# Design review: a nanobody against a GSKIP domain-containing protein

The target was a GSKIP domain-containing protein from Brachycera.

Target sequence: MENNVNIHPQDEEIIDWRDEAIAIINDVKPHVSEVFISEKLESNNFHIFLNLRTLENRKCCVKVSGSGFQIAGEEYDTTDALTENPEDVFETPYALLTTISEGYVQSFASKLAERMNALA

Starting nanobody, numbered sequentially along the chain: QVQLQESGGGLVQAGGSLRLSCAASGGTISSYDMGWFRQAPGKEREFVAASIKITGLAYYADSVRGRFTISRDNAKNTVYLEMNSLKPEDTAVYYCAAFHLTYGGKVSSGGQTFWGQGTQVTVSS

Co-folded model of the target and the binder:
């Protein structure tokens, strides 16, 4: 009764993490060389994995969950770099990507003034 | 719905300084990305400065970088624009805006942006 059921169905009807991942991909792709959902690593009600290549040509795999964004591996479709350290989980893609890509930071900043003028 | 009211505009000599204030009500500025924009007579409204939540940084148009500073006072629910070394080209109506960026820094044209009514700044030579 007091068990907040952490057992959620991992089935094909629950695709909200895929929808969230697509939105994240669309936000991130202007600032990276490529980003896409990992089809080799399983998603579930709690997380999904993205493969990403930075403008510096560095590859990684990112775990996306309700807790945030975390480097899972330093190659596509890998999880061997995952830690349980809360300091390795970031609230936003920006916070994570600044740790591995100066190109991301520069691209974000260079486009921001243009985007602000489009708002005006 | 947040509402924004600018103040602090006026007439100032070239080389002078002003501080604009943008008081918010009906919402808290800590929930928003905040910006300053300006519109000179006969021109399109243009970006001046922004304080962006997802980066924690301030950003400036090239024309004002090094002279203007955007800041927040969350306790007063107010955003400031400190303007130094003012030039006649800075003459404009200044608007405060509250908005939300996506994680990628996009501002959707379909997203809700809240604007103040503006405050006039006139810089004389």
């Amino acid at each position: 009764m007091e068990n907040n059921v952490n057992i959620h169905p991992q089935d094909e009807e629950i695709i909200d993490w895929r929808d969230e991942a697509i939105a994240i991909i669309n936000d991130v792709k202007p600032h990276v060389s490529e980003v896409f959902i990992s089809e080799k690593l399983e998603s579930n009600n709690f997380h999904i994995f993205l493969n990403l290549r930075t403008l510096e040509n560095r590859k990684c795999c990112v775990k996306v969950s309700g807790s945030g964004f975390q480097i899972a591996g330093e190659e596509y479709d890998t999880t061997d770099a995952l830690t349980e350290n809360p300091e390795d989980v970031f609230e936003t893609p920006y916070a994570l990507l600044t740790t591995i890509s100066e190109g991301y930071v520069q691209s974000f900043a260079s486009k921001l003034a243009e985007r602000m003028n489009a708002l005006a | 719905q947040v509402q924004l009211q600018e103040s602090g505009g006026g007439l100032v000599q070239a080389g002078g300084s002003l501080r604009l204030s943008c008081a918010a009500s009906g919402g808290t500025i800590s929930s928003y990305d905040m910006g300053w924009f300006r519109q000179a007579p006969g021109k399109e409204r243009e970006f001046v400065a922004a304080s962006i939540k997802i980066t924690g940084l301030a950003y400036y148009a090239d024309s004002v970088r090094g002279r203007f500073t955007i800041s927040r006072d969350n306790a007063k629910n107010t955003v400031y624009l400190e303007m130094n070394s003012l030039k006649p080209e800075d003459t404009a109506v200044y608007y405060c805006a509250a908005f939300h960026l996506t994680y990628g820094g996009k501002v959707s044209s379909g997203g809700q942006t809240f604007w103040g009514q503006g405050t006039q700044v006139t810089v004389s030579s």

All structures and binding outcomes here were predicted, with no experiments behind them.

## Mutant 1

This mutant combined isoleucine 52 to valine in CDR2 with threonine 102 to asparagine in CDR3. Ile52 had rested against the target's Leu112, and Thr102 had hydrogen-bonded to its Asp27.

From what the model said, the pair likely enhanced binding greatly, and both mutations were kept. Val52 only grazed Leu112, while Asn102 retained the hydrogen bond and also packed against Asp27. The binder's Tyr103 gained contact with target Ile24 and a backbone hydrogen bond to target Tyr104. CDR3 may have seated better, though this comparison could not separate the mutations.

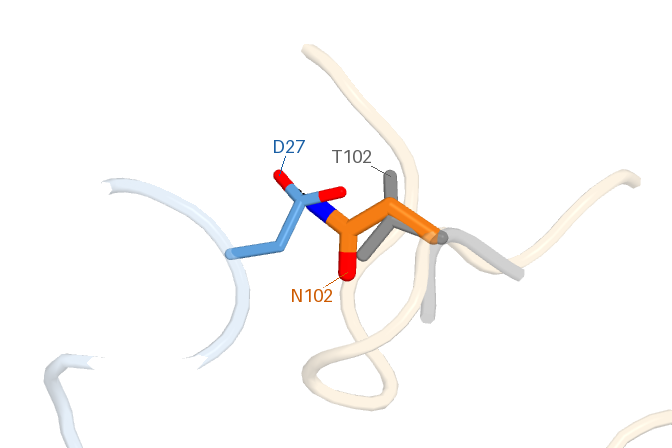
Threonine 102 to asparagine beside Asp27, with the old side chain gray, the new one orange and target residues blue. Each close-up shows one of several predicted models, with close polar atoms joined by dashes; only those that persist from model to model count as bonds in the text.

## Mutant 2

Glycine 104 to lysine altered a CDR3 residue whose backbone hydrogen-bonded to target His31 and Arg115.

Checked in silico, it looked like a major downgrade. No reliable pose emerged; the loop may have needed glycine's flexibility or small size.

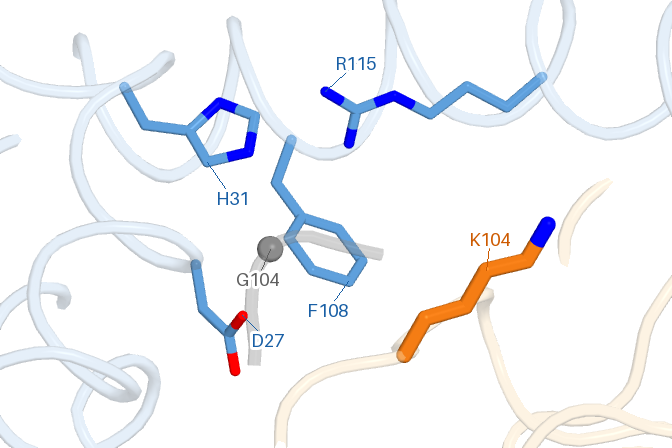
Glycine 104 to lysine, overlaid on the earlier pose near target His31 and Arg115.

## Mutant 3

Isoleucine 54 to methionine came with tyrosine 59 to methionine. Both CDR2 residues had touched target Phe108, and Tyr59 also met Ala109 and Leu112 on that helix.

Against the target, this mutant was predicted to perform far worse than the best design so far. It could not be placed confidently. Flexible methionines perhaps fitted the helix less well than a branched chain and a ring, but either mutation could have been responsible.

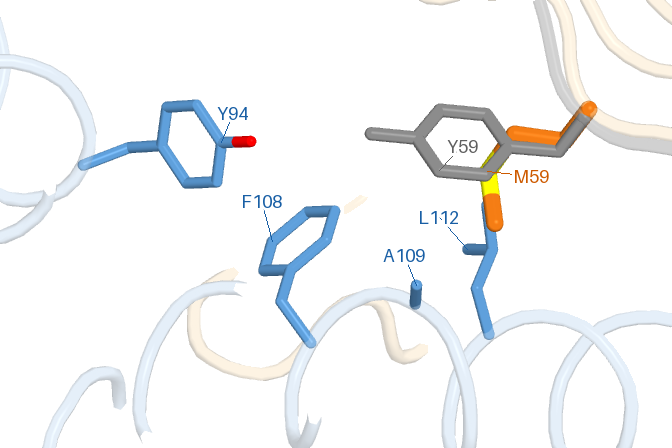
Tyrosine 59 to methionine, overlaid on the earlier pose near target Phe108, Ala109 and Leu112.

## Mutant 4

Tyrosine 103 to leucine replaced a CDR3 residue that lay against target Ile24, Asp27, Thr92 and Pro93, with backbone hydrogen bonds to Asp27 and Tyr104.

According to the model, the mutation likely diminished binding sharply. Leu103 kept only the Pro93 contact, suggesting that tyrosine's ring had bridged the target's helix and loop while anchoring the binder's backbone.

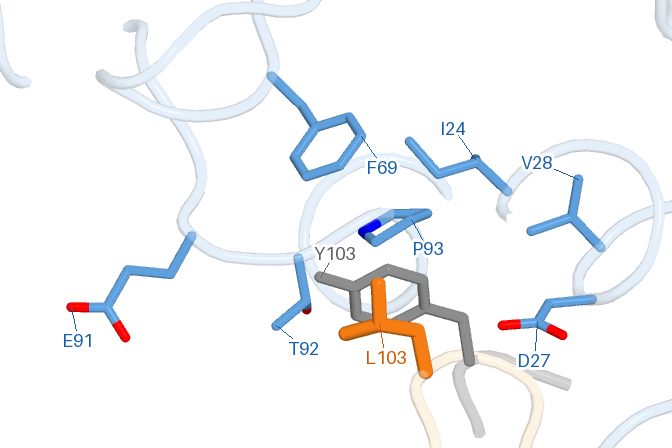
Tyrosine 103 to leucine among target Ile24, Asp27, Thr92 and Pro93.

## Mutant 5

Threonine 55 to isoleucine changed a CDR2 residue nestled against the target's Tyr94 and Phe108.

In silico, this looked like a large step down. The pose became uncertain. Although isoleucine generally suits aromatic neighbors, its extra bulk or missing hydroxyl may have counted against it here.

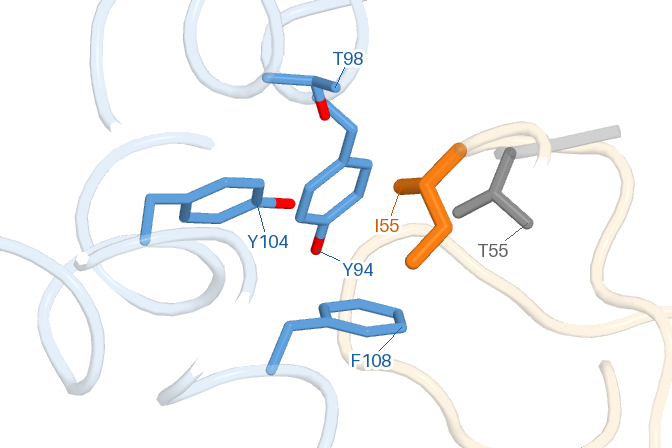
Threonine 55 to isoleucine near target Tyr94 and Phe108.

## Mutant 6

Threonine 55 to serine was paired with tyrosine 103 to leucine. Thr55 had touched target Tyr94 and Phe108, while Tyr103 had spanned target Ile24, Asp27, Thr92 and Pro93.

This mutant performed worse in the model than the best design so far. In a shifted pose, Ser55 kept only Tyr94, and Leu103 met target Ile24, Asp27, Val28 and Pro93 without the backbone hydrogen bonds. The loss was milder than with leucine alone, perhaps because serine let the binder resettle.

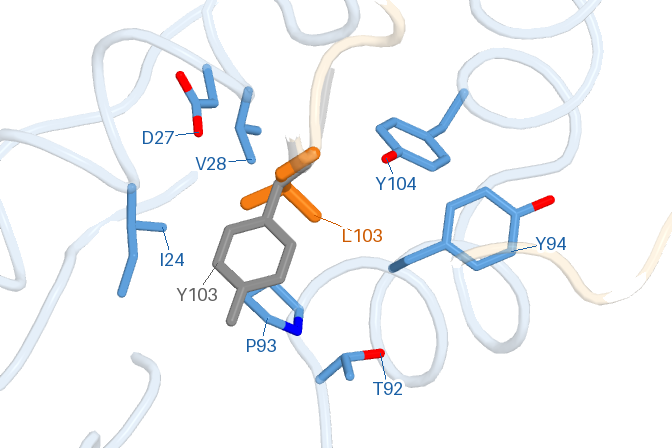
Tyrosine 103 to leucine near target Ile24, Asp27, Val28 and Pro93.

## Mutant 7

Leucine 101 to valine shortened a CDR3 side chain that only brushed target Leu112 and Met116.

From what the model said, it likely weakened binding substantially. No dependable pose was found. Such light contacts did not explain the loss, though Leu101 may have supported the loop's shape.

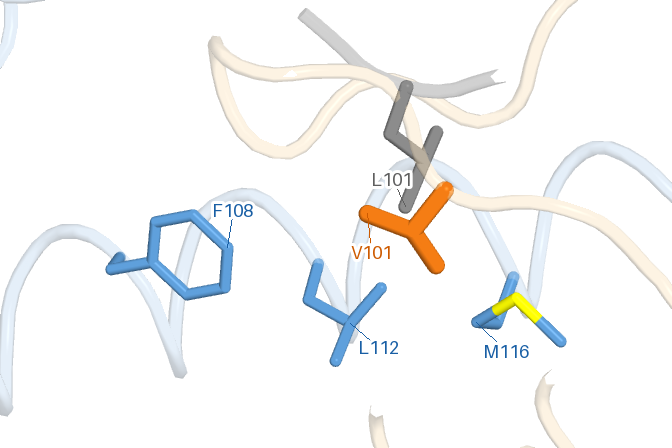
Leucine 101 to valine near target Leu112 and Met116.

## Mutant 8

Asparagine 102 to serine trimmed the binder residue that both hydrogen-bonded to and leaned on target Asp27.

Checked computationally, it looked like a severe downgrade. Ser102 kept the bond but lost the packing, suggesting that a hydrogen bond alone could not match asparagine's fit.

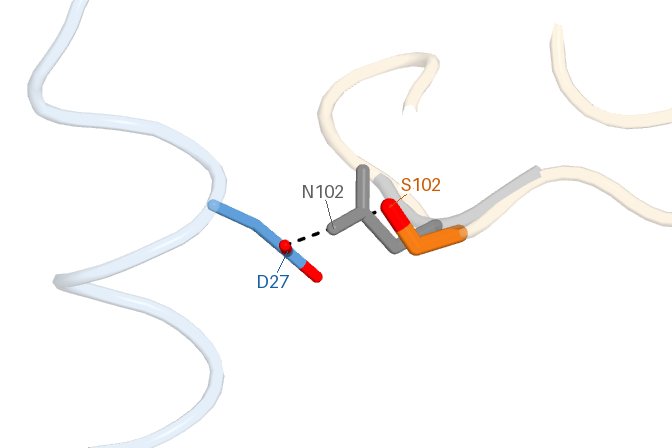
Asparagine 102 to serine beside target Asp27.

## Mutant 9

Leucine 101 to phenylalanine enlarged the binder side chain that skimmed target Leu112 and Met116.

Against the target, its predicted performance fell far below the best design so far. The binder had no convincing placement. With valine also disfavored, the position seemed to need leucine's shape as well as its hydrophobicity.

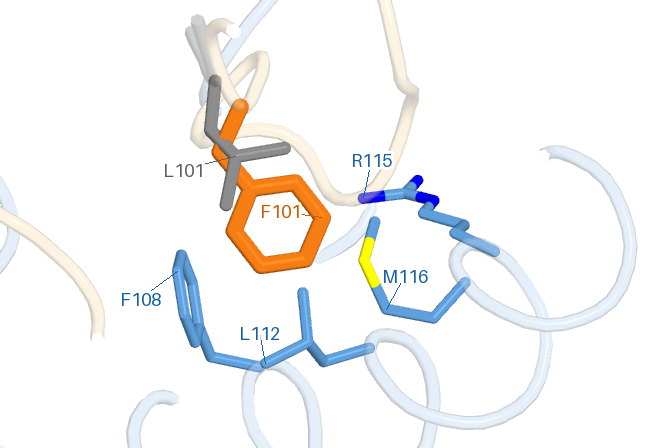
Leucine 101 to phenylalanine, overlaid on the earlier pose near target Leu112 and Met116.

## Mutant 10

Glycine 105 to alanine added a methyl group where CDR3 made glancing contact with target Phe108, Leu112 and Arg115.

The model indicated that this likely diminished binding greatly. It gave no trustworthy pose, possibly because the loop required backbone angles that glycine adopts more easily.

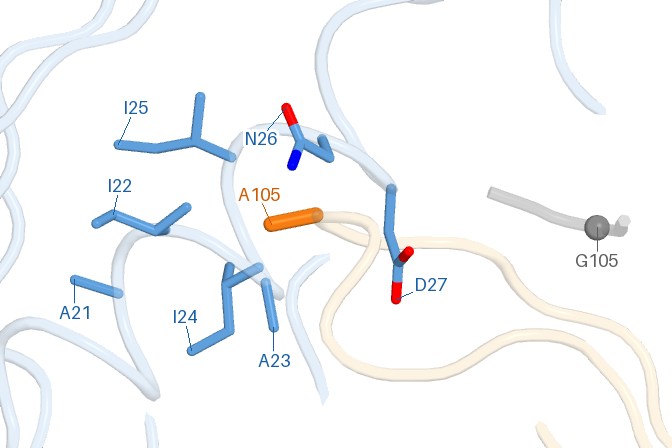
Glycine 105 to alanine, overlaid on the earlier pose, with target Ala21 through Asp27.

## Mutant 11

Asparagine 102 to threonine restored the binder's original residue while retaining Val52. Asn102 had packed against and hydrogen-bonded to target Asp27.

Checked in silico, the reversion looked like a downgrade. Thr102 kept only the hydrogen bond, and neighboring Tyr103 lost its backbone bonds to target Asp27 and Tyr104. This isolated a benefit of asparagine, which probably helped position the adjacent backbone.

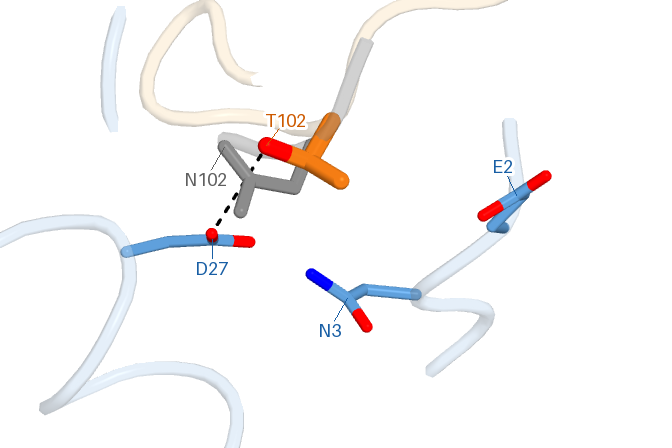
Asparagine 102 to threonine, with target Glu2, Asn3 and Asp27.

## Mutant 12

Asparagine 102 to tyrosine put a ring in place of the binder's amide at target Asp27.

This mutant was computed to perform much worse than the best design so far. Its pose was unresolved. Tyrosine was plausibly too large for a site that serine and threonine had filled incompletely.

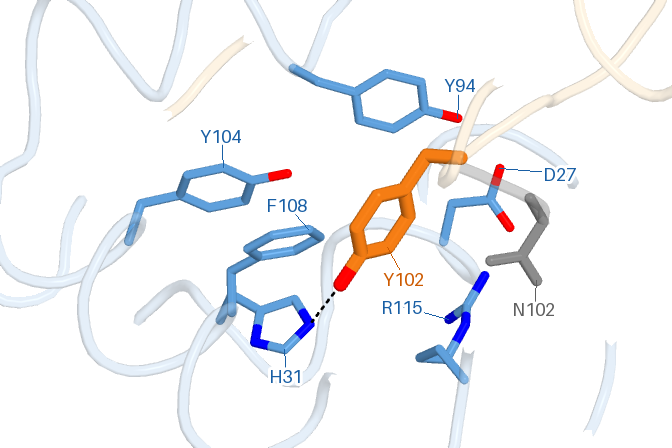
Asparagine 102 to tyrosine near target Asp27, His31 and Phe108.

## Mutant 13

Valine 107 to tyrosine enlarged a CDR3 residue that sat against target Leu119.

By the model's account, it likely reduced binding markedly. The binder adopted a different pose, with Tyr107 hydrogen-bonding to target Glu20 and touching Ile24, Phe69, Pro93 and Tyr94. These new contacts apparently did not make up for leaving the earlier arrangement.

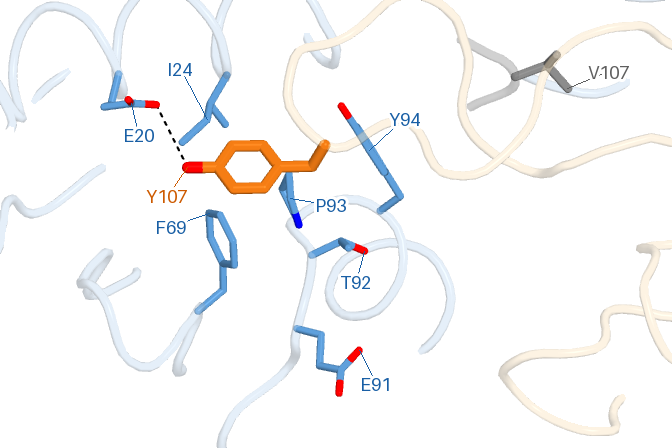
Valine 107 to tyrosine near target Glu20, Ile24, Phe69, Pro93 and Tyr94, with the old binder overlaid on the new pose.

## Mutant 14

Glycine 104 to histidine added a ring where the binder's backbone bonded to target His31 and Arg115.

In silico, it looked like a steep downgrade. As with lysine, no pose was credible, which pointed to crowding or backbone geometry more than charge.

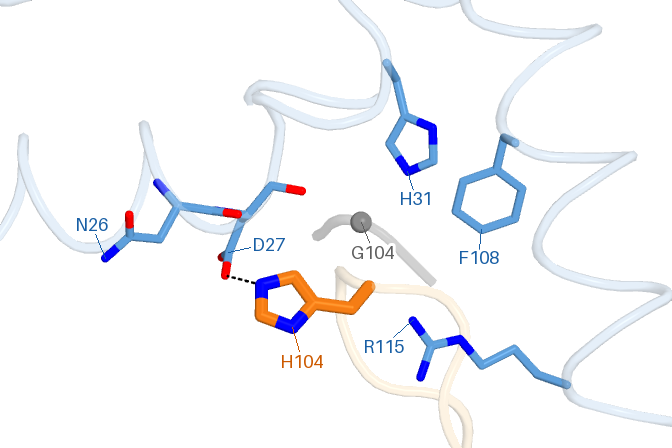
Glycine 104 to histidine near target Asp27, His31 and Arg115.

## Mutant 15

Tyrosine 103 to tryptophan accompanied valine 107 to phenylalanine. Tyr103 had covered target Ile24, Asp27, Thr92 and Pro93, and Val107 had touched target Leu119.

Against the target, the pair was predicted to fare far worse than the best design so far. Trp103 lost Ile24 and the backbone bond to Asp27. Phe107 added target Met116, but the binder's framework Trp115 lost target Ala120. Either larger ring might have disturbed the fit.

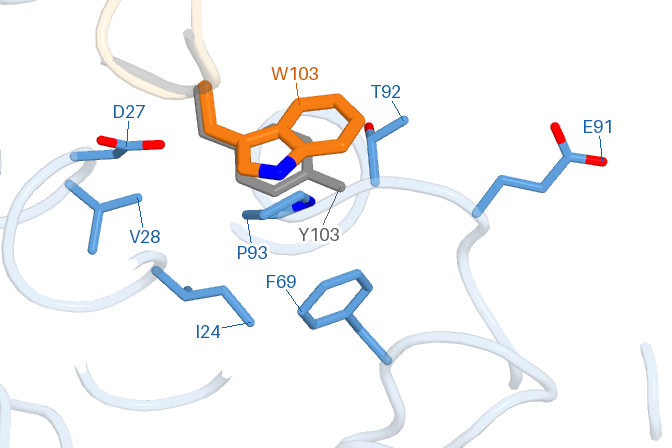
Tyrosine 103 to tryptophan among target Ile24, Asp27, Thr92 and Pro93.

## Mutant 16

Lysine 106 to tryptophan replaced a CDR3 side chain that lay against target Arg115.

From what the model said, it likely enhanced binding, and the mutation was kept. Trp106 held Arg115 and also reached target Pro30, although the binder's Tyr103 lost its backbone bond to target Tyr104. Indole rings pack well against proline and arginine, and removing a positive charge beside Arg115 may also have helped.

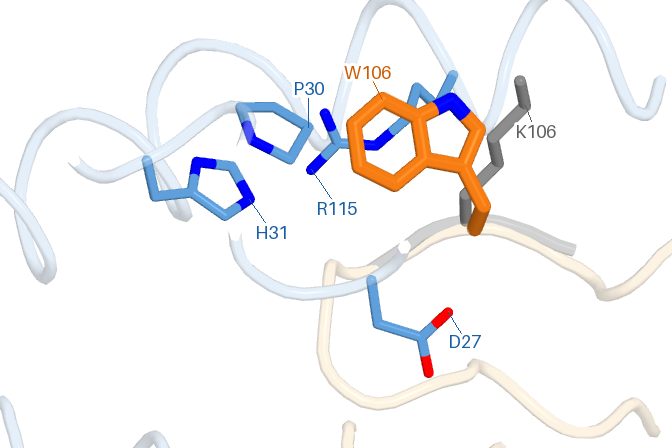
Lysine 106 to tryptophan near target Pro30 and Arg115.

## The final design

The best design carried isoleucine 52 to valine, threonine 102 to asparagine and lysine 106 to tryptophan. It was predicted to bind far better than the starting nanobody, with a confidently modelled interface.

Final sequence: QVQLQESGGGLVQAGGSLRLSCAASGGTISSYDMGWFRQAPGKEREFVAASVKITGLAYYADSVRGRFTISRDNAKNTVYLEMNSLKPEDTAVYYCAAFHLNYGGWVSSGGQTFWGQGTQVTVSS

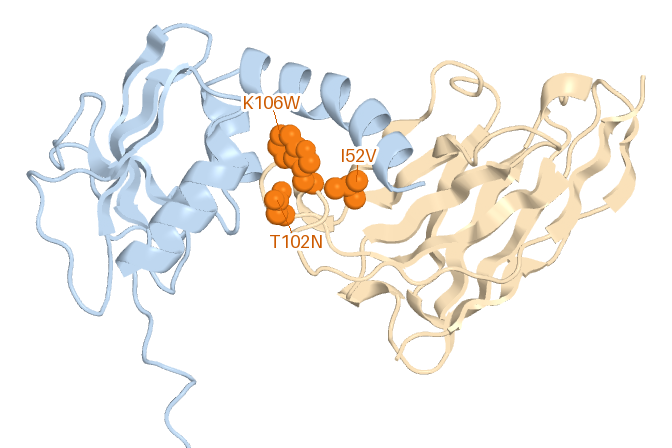
The final complex, with the target pale blue, the binder pale orange and the mutated side chains as orange spheres.

## What the predictions favored

The predictions favored a closely fitted CDR3: an asparagine amide at 102 against target Asp27, a tyrosine ring at 103 across target Ile24, Asp27, Phe69, Thr92 and Pro93, and a tryptophan at 106 against target Pro30 and Arg115. Glycine was preferred at 104, for backbone bonds to target His31 and Arg115, and also at 105.

Elsewhere, they favored largely hydrophobic coverage of the target's last helix. The binder's Ile54, Thr55 and Tyr59 gathered around target Phe108, while its Phe99, Val107 and Thr113 met target Leu119. Framework residues Phe37, Arg45, Phe47 and Trp115, never varied, covered the target's Ala113 to Ala120 stretch.

The changes to avoid in the binder, by these predictions, were side chains at either glycine, resizing Leu101 or Asn102, leucine at 103, isoleucine at 55 and tyrosine at 107. Methionines at 54 and 59, and Trp103 with Phe107, were disfavored as pairs.